The starting design is a 93-residue minibinder modelled against a thioesterase domain-containing protein from Holothuria leucospilota. It lays a short strand alongside one of the target's strands, with two helices and a loop gathered around that seam. All structures and binding outcomes here come from computation, not from measurement.

Target sequence: MWETNDLMKVAEQTLQESLQIGIAPLVESVKIVSVEAGKVNFKFKVTQKLLNTQEHLHGGVLSLLVDPLTFISAYTLFPYRGVTLSLNAKSVRGIEHEETVYATAIAVRAGKKIIFAEVHFRDADGNLLAYGGQTIYVLKEGVEWSPMNSAKWLNKQSKL

Starting binder: GEEEFRLALLAVARIALLFNGEVEFSKSALIPIIRRYLRYVLGRDYSDEEVEAFIERAHNEGYLDDAFDEDFPDEEWFRATEKLLEFGRRAAQ

At the seam, binder Glu24 and Ser26 form backbone hydrogen bonds with the target strand carrying Val30 and Ile32. The binder's first helix brings Ile15, Leu18 and Phe19 against target Ile72, while its second runs past target Val35, Thr76 and Pro79. From the loop, binder Asp69 and Asp71 reach toward the target's lysines. Each step below makes one mutation in the template, meaning the best design so far.

The E22L mutant should bind about as well as the template does. Glu22, in a binder loop, only grazes target Ala24, Ser29 and Val30. Leucine rests against target Glu28 instead, apparently an even trade, and the template stays as it is.

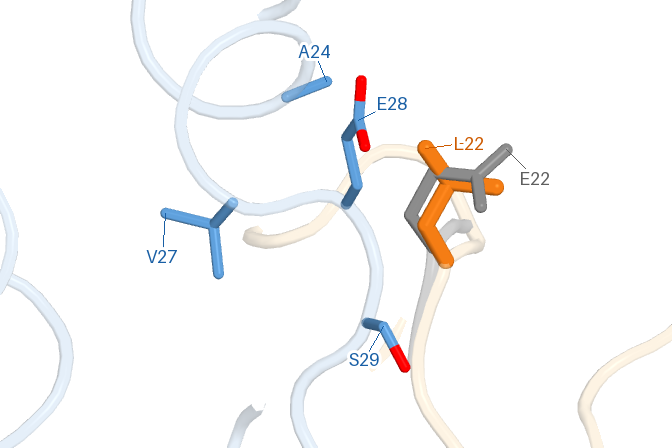
E22L near target Ala24, Val27, Glu28 and Ser29, with the old side chain in gray, the new one in orange and target residues in blue. Each close-up shows one of several predicted models, with close polar atoms joined by dashes; the text goes by what most predictions agree on, which may be fewer bonds.

Modelling D71L suggests poorer binding. The binder's loop residue Asp71 forms a salt bridge with target Lys43 and a hydrogen bond to target Tyr102. Leucine can supply neither, which may explain why the mutant has no reliable placement on the target.

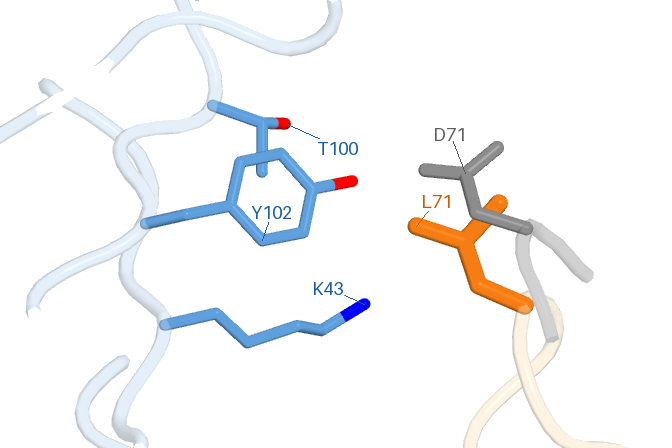
D71L beside target Lys43, Thr100 and Tyr102.

Under A92S, predicted affinity hardly moves. At this position in the binder's fourth helix, neither alanine nor serine keeps a steady hold on the target, so the added hydroxyl seems to have little to do.

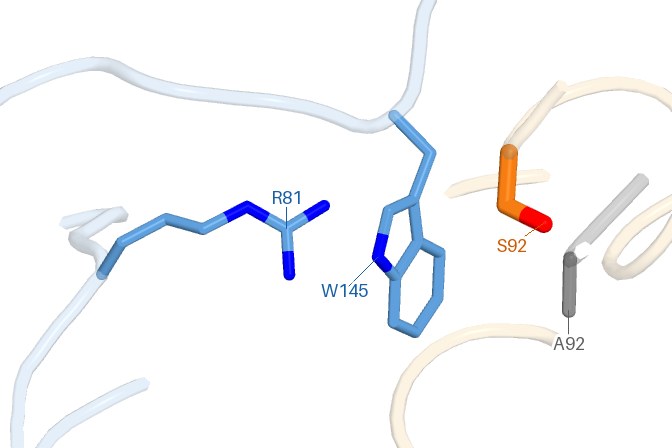
A92S with target Arg81 and Trp145.

After A29N, the binder likely binds far more loosely. Ala29, in its second helix, tucks against target Ile32, Ser34 and Val35, right beside the paired strands. The asparagine variant cannot be placed with confidence, perhaps because a larger, polar group has no room where a methyl sat.

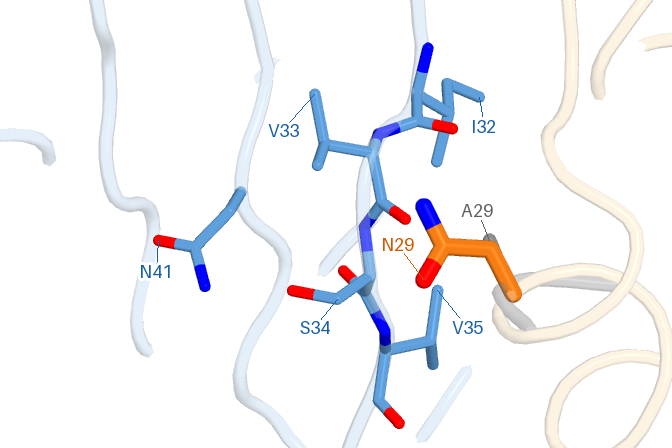
A29N laid onto the template's pose, with target Ile32, Val33, Ser34, Val35 and Asn41.

The L42H mutant should bind much as the template does. Position 42 is also in the binder's second helix, but neither residue makes lasting contact with the target. Elsewhere, binder Glu22 gains a backbone hydrogen bond with target Val30 and binder Phe72 leaves target Tyr102, with no evident net benefit.

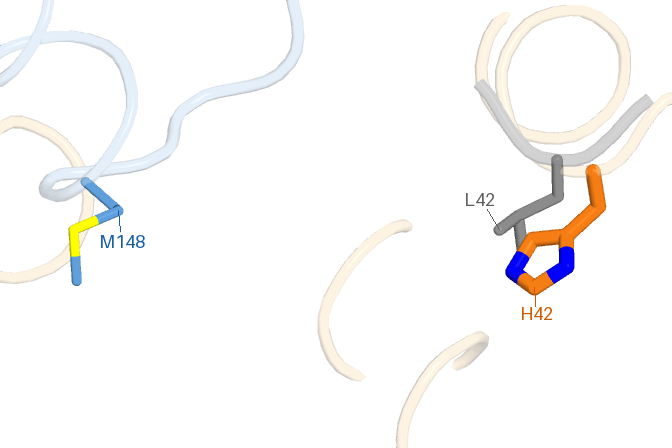
L42H with target Met148.

Modelling A29K suggests much poorer binding. Lysine puts a long, charged chain where the binder's alanine meets target Ile32, Ser34 and Val35, and no convincing complex emerges. Crowding and the cost of burying a charge are both plausible causes.

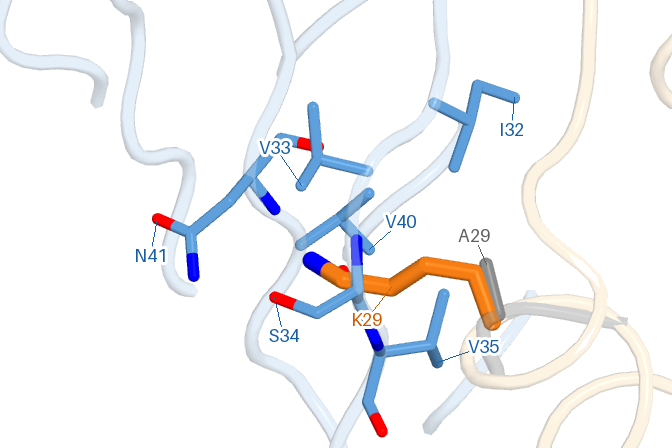
A29K laid onto the template's pose, with target Ile32 through Val35, Val40 and Asn41.

Under L42M, computed affinity stays about level. Methionine, like leucine and histidine, finds no steady partner on the target, so this binder position seems to have little say in the interface.

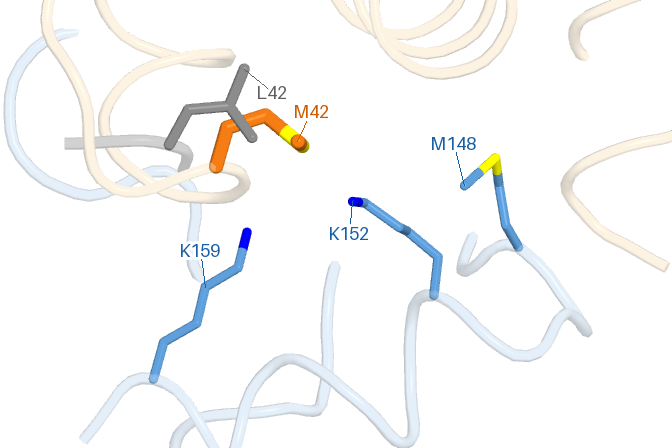
L42M with target Met148, Lys152 and Lys159.

After A29E, the binder likely holds on much more weakly. Alanine's fit against the target strand gives way to an uncertain pose. Since a negative side chain fares as poorly as a positive one, the sign of the charge is probably not the issue.

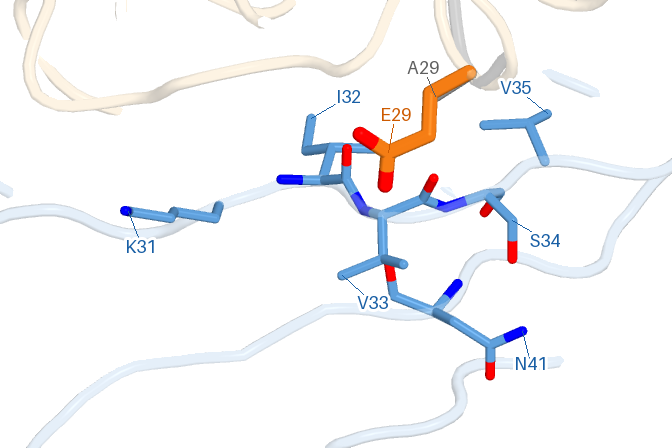
A29E laid onto the template's pose, with target Lys31 through Val35 and Asn41.

The Y37Q mutant should bind less avidly than the template. Tyr37, in the binder's second helix, leans on target Pro79 and hydrogen bonds to target Glu144. The glutamine variant yields no dependable pose. Glutamine can still form hydrogen bonds, but it is shorter and lacks the flat ring that suits a proline neighbor, and either difference could matter.

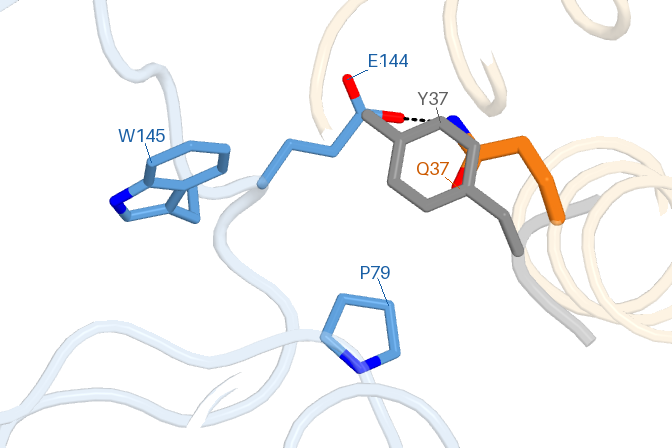
Y37Q beside target Pro79, Glu144 and Trp145.

Modelling D71T points to much weaker binding, with the binder's position left in doubt. Threonine is polar but cannot replace aspartate's salt bridge to target Lys43. Together with the leucine result, this suggests that the charge matters, although aspartate may also help shape the binder's loop.

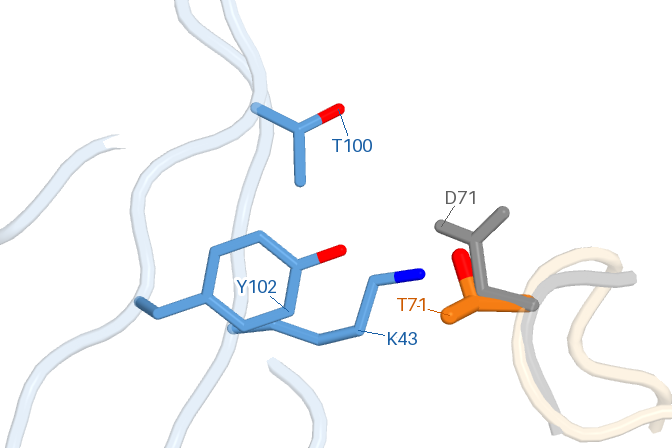
D71T laid onto the template's pose, with target Lys43, Thr100 and Tyr102.

Under E3Q, expected affinity is essentially unchanged. Neither side chain, near the start of the binder's first helix, engages the target steadily. Farther along, binder Leu10 and Arg14 pick up contacts with target Glu144, while binder Phe72 loses target Tyr102. The starting design remains the template.

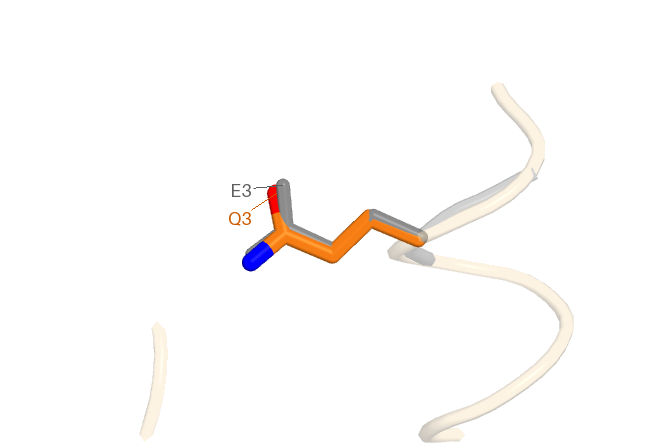
E3Q with the old binder laid onto the new pose and no target residue near enough to draw.

After A29R, binding is likely far looser. Arginine is much bulkier than the binder alanine that nestles against target Ile32, Ser34 and Val35, and the absence of a trustworthy pose again fits a shortage of space.

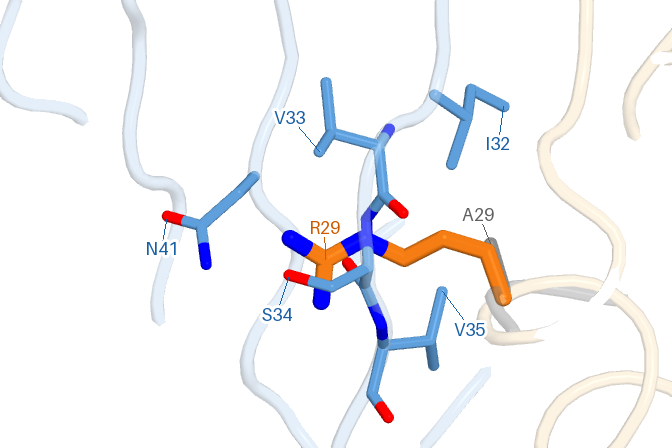
A29R laid onto the template's pose, with target Ile32 through Val35 and Asn41.

The A29L mutant should bind far less avidly than the template. Leucine's greasy side chain is a chemical match for target Ile32 and Val35, yet this binder finds no clear seat either. Polarity alone therefore seems unable to explain the losses at this position.

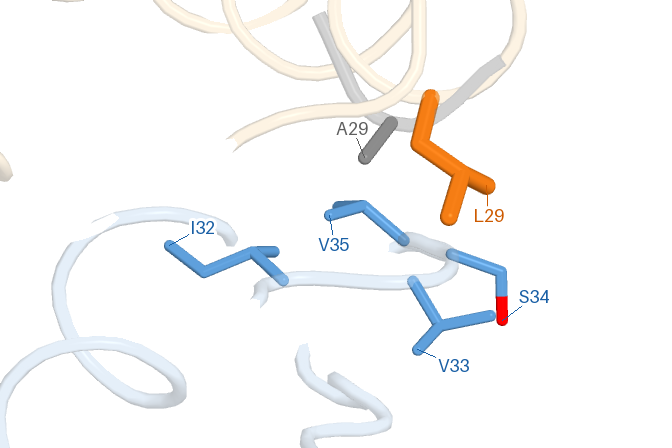
A29L laid onto the template's pose, with target Ile32 through Val35.

Modelling A29V suggests much poorer binding. Valine adds just two methyl groups to alanine, but the fit against the target strand is no longer predicted with confidence. Its branching is also less comfortable in a helix, though size is the simplest explanation covering every replacement of binder Ala29.

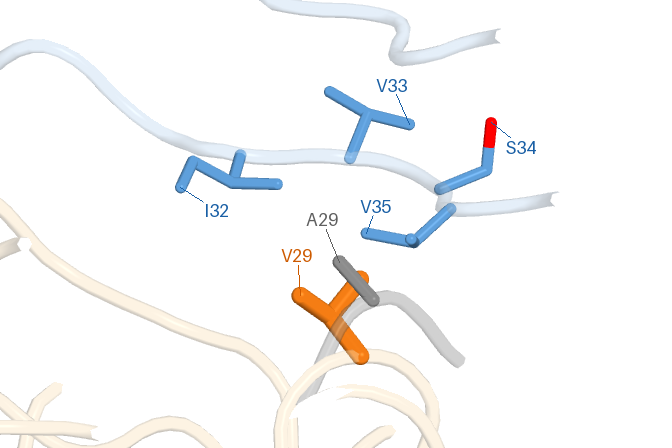
A29V beside target Ile32, Val33, Ser34 and Val35.

Under R36N, predicted affinity rises sharply, and this mutant becomes the template. Arg36, in the binder's second helix, lies against target Ala37 and hydrogen bonds to the backbone of target Thr76. Asparagine gives up the Ala37 contact but keeps that bond with a shorter, neutral side chain.

Elsewhere, binder Asn20 meets target Gln20, binder Tyr37 meets target Tyr75, and binder Glu22 gains a backbone hydrogen bond with target Val30. Binder Asp69 and Phe72 lose their packing against target Lys43 and Tyr102, respectively. The shorter residue may let the binder settle more favorably, though no single new contact clearly accounts for the gain.

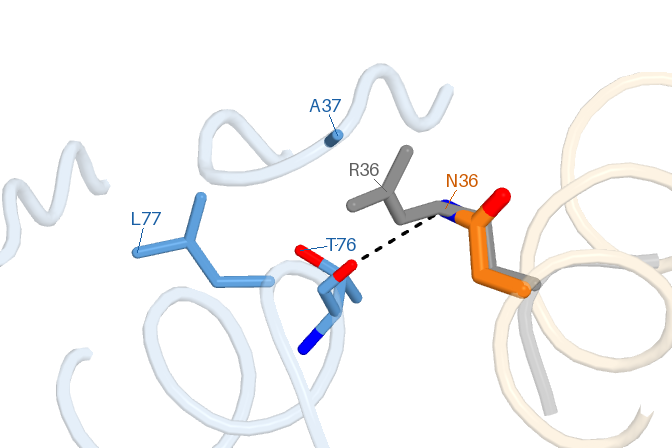
R36N beside target Ala37, Thr76 and Leu77.

After N20G, the binder likely binds far more loosely than the new template. Its loop residue Asn20 rests on target Gln20, whereas glycine only brushes target Pro25. The pose shifts, and a new contact between binder Phe19 and target Leu69 does not make up for the change. Glycine's flexibility may unsettle the loop.

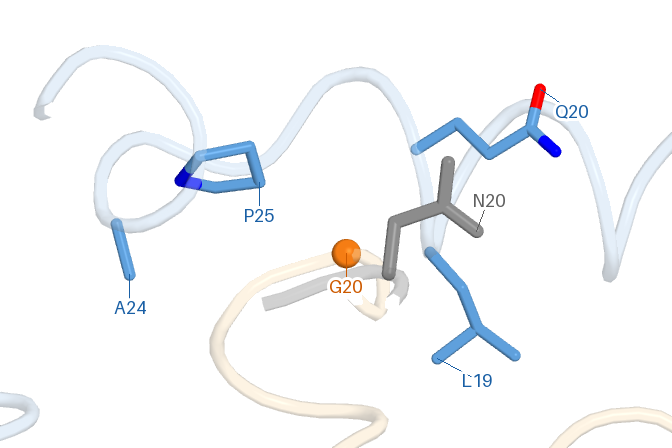
N20G with target Leu19, Gln20, Ala24 and Pro25.

The I33V mutant should bind less avidly than the template. Both residues reach target Val35 from the binder's second helix, but valine is one carbon smaller and probably fills the space less well. Binder Asn20 also loses touch with target Gln20, and isoleucine stays.

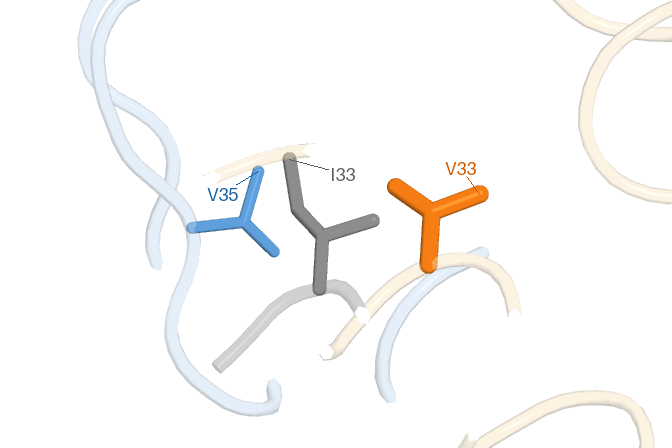
I33V beside target Val35.

Modelling L18I suggests better binding, and the mutation joins R36N in the template. Leucine and isoleucine both sit against target Phe71 and Ile72 from the binder's first helix, so their partners alone do not explain the gain. Moving the side chain's branch may refine the hydrophobic fit: next door, binder Phe19 gains target Leu69, while binder Asn20 lets go of target Gln20.

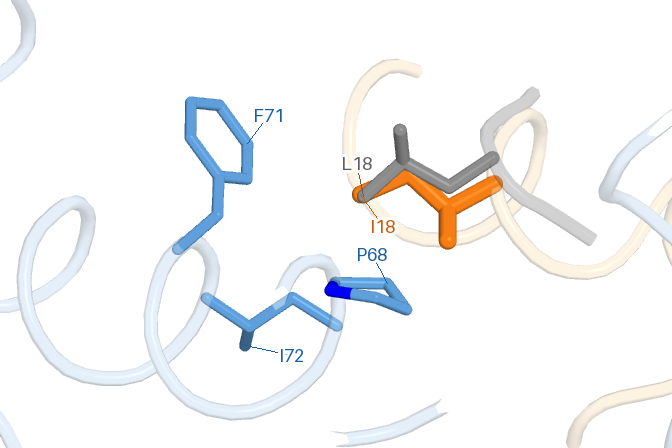
L18I beside target Pro68, Phe71 and Ile72.

The best design carries R36N and L18I. Its interface is modelled with confidence, and it is predicted to bind far better than the starting design.

Final binder: GEEEFRLALLAVARIALIFNGEVEFSKSALIPIIRNYLRYVLGRDYSDEEVEAFIERAHNEGYLDDAFDEDFPDEEWFRATEKLLEFGRRAAQ

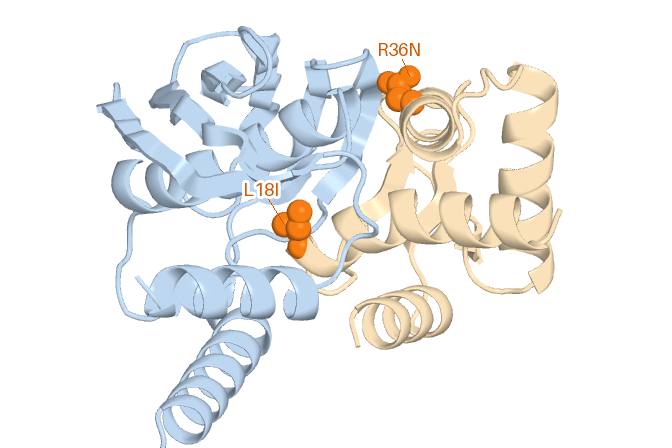
The final complex, with the target in pale blue, the binder in pale orange and the side chains from L18I and R36N as orange spheres.

For this target, the predictions favor a binder that pairs its backbone with the Val30 to Val33 strand, here through binder Glu24 and Ser26, and surrounds that seam with well-fitted side chains. Binder Ile15, Ile18 and Phe19 cover the hydrophobic patch around target Ile72. In the binder's second helix, the favored residues are a tiny alanine at 29, isoleucine at 33 against target Val35, a compact asparagine at 36 bonding to the backbone of target Thr76, and an aromatic tyrosine at 37 against target Tyr75 and Pro79. Binder position 71 does best as aspartate, facing target Lys43.

The predictions argue most strongly against enlarging binder Ala29, putting glycine at 20 or removing the aspartate at 71, and they also discourage trimming Ile33 or Tyr37. The mutations tried at binder positions 3, 22, 42 and 92, which start with little or no target contact, leave expected binding about where it was.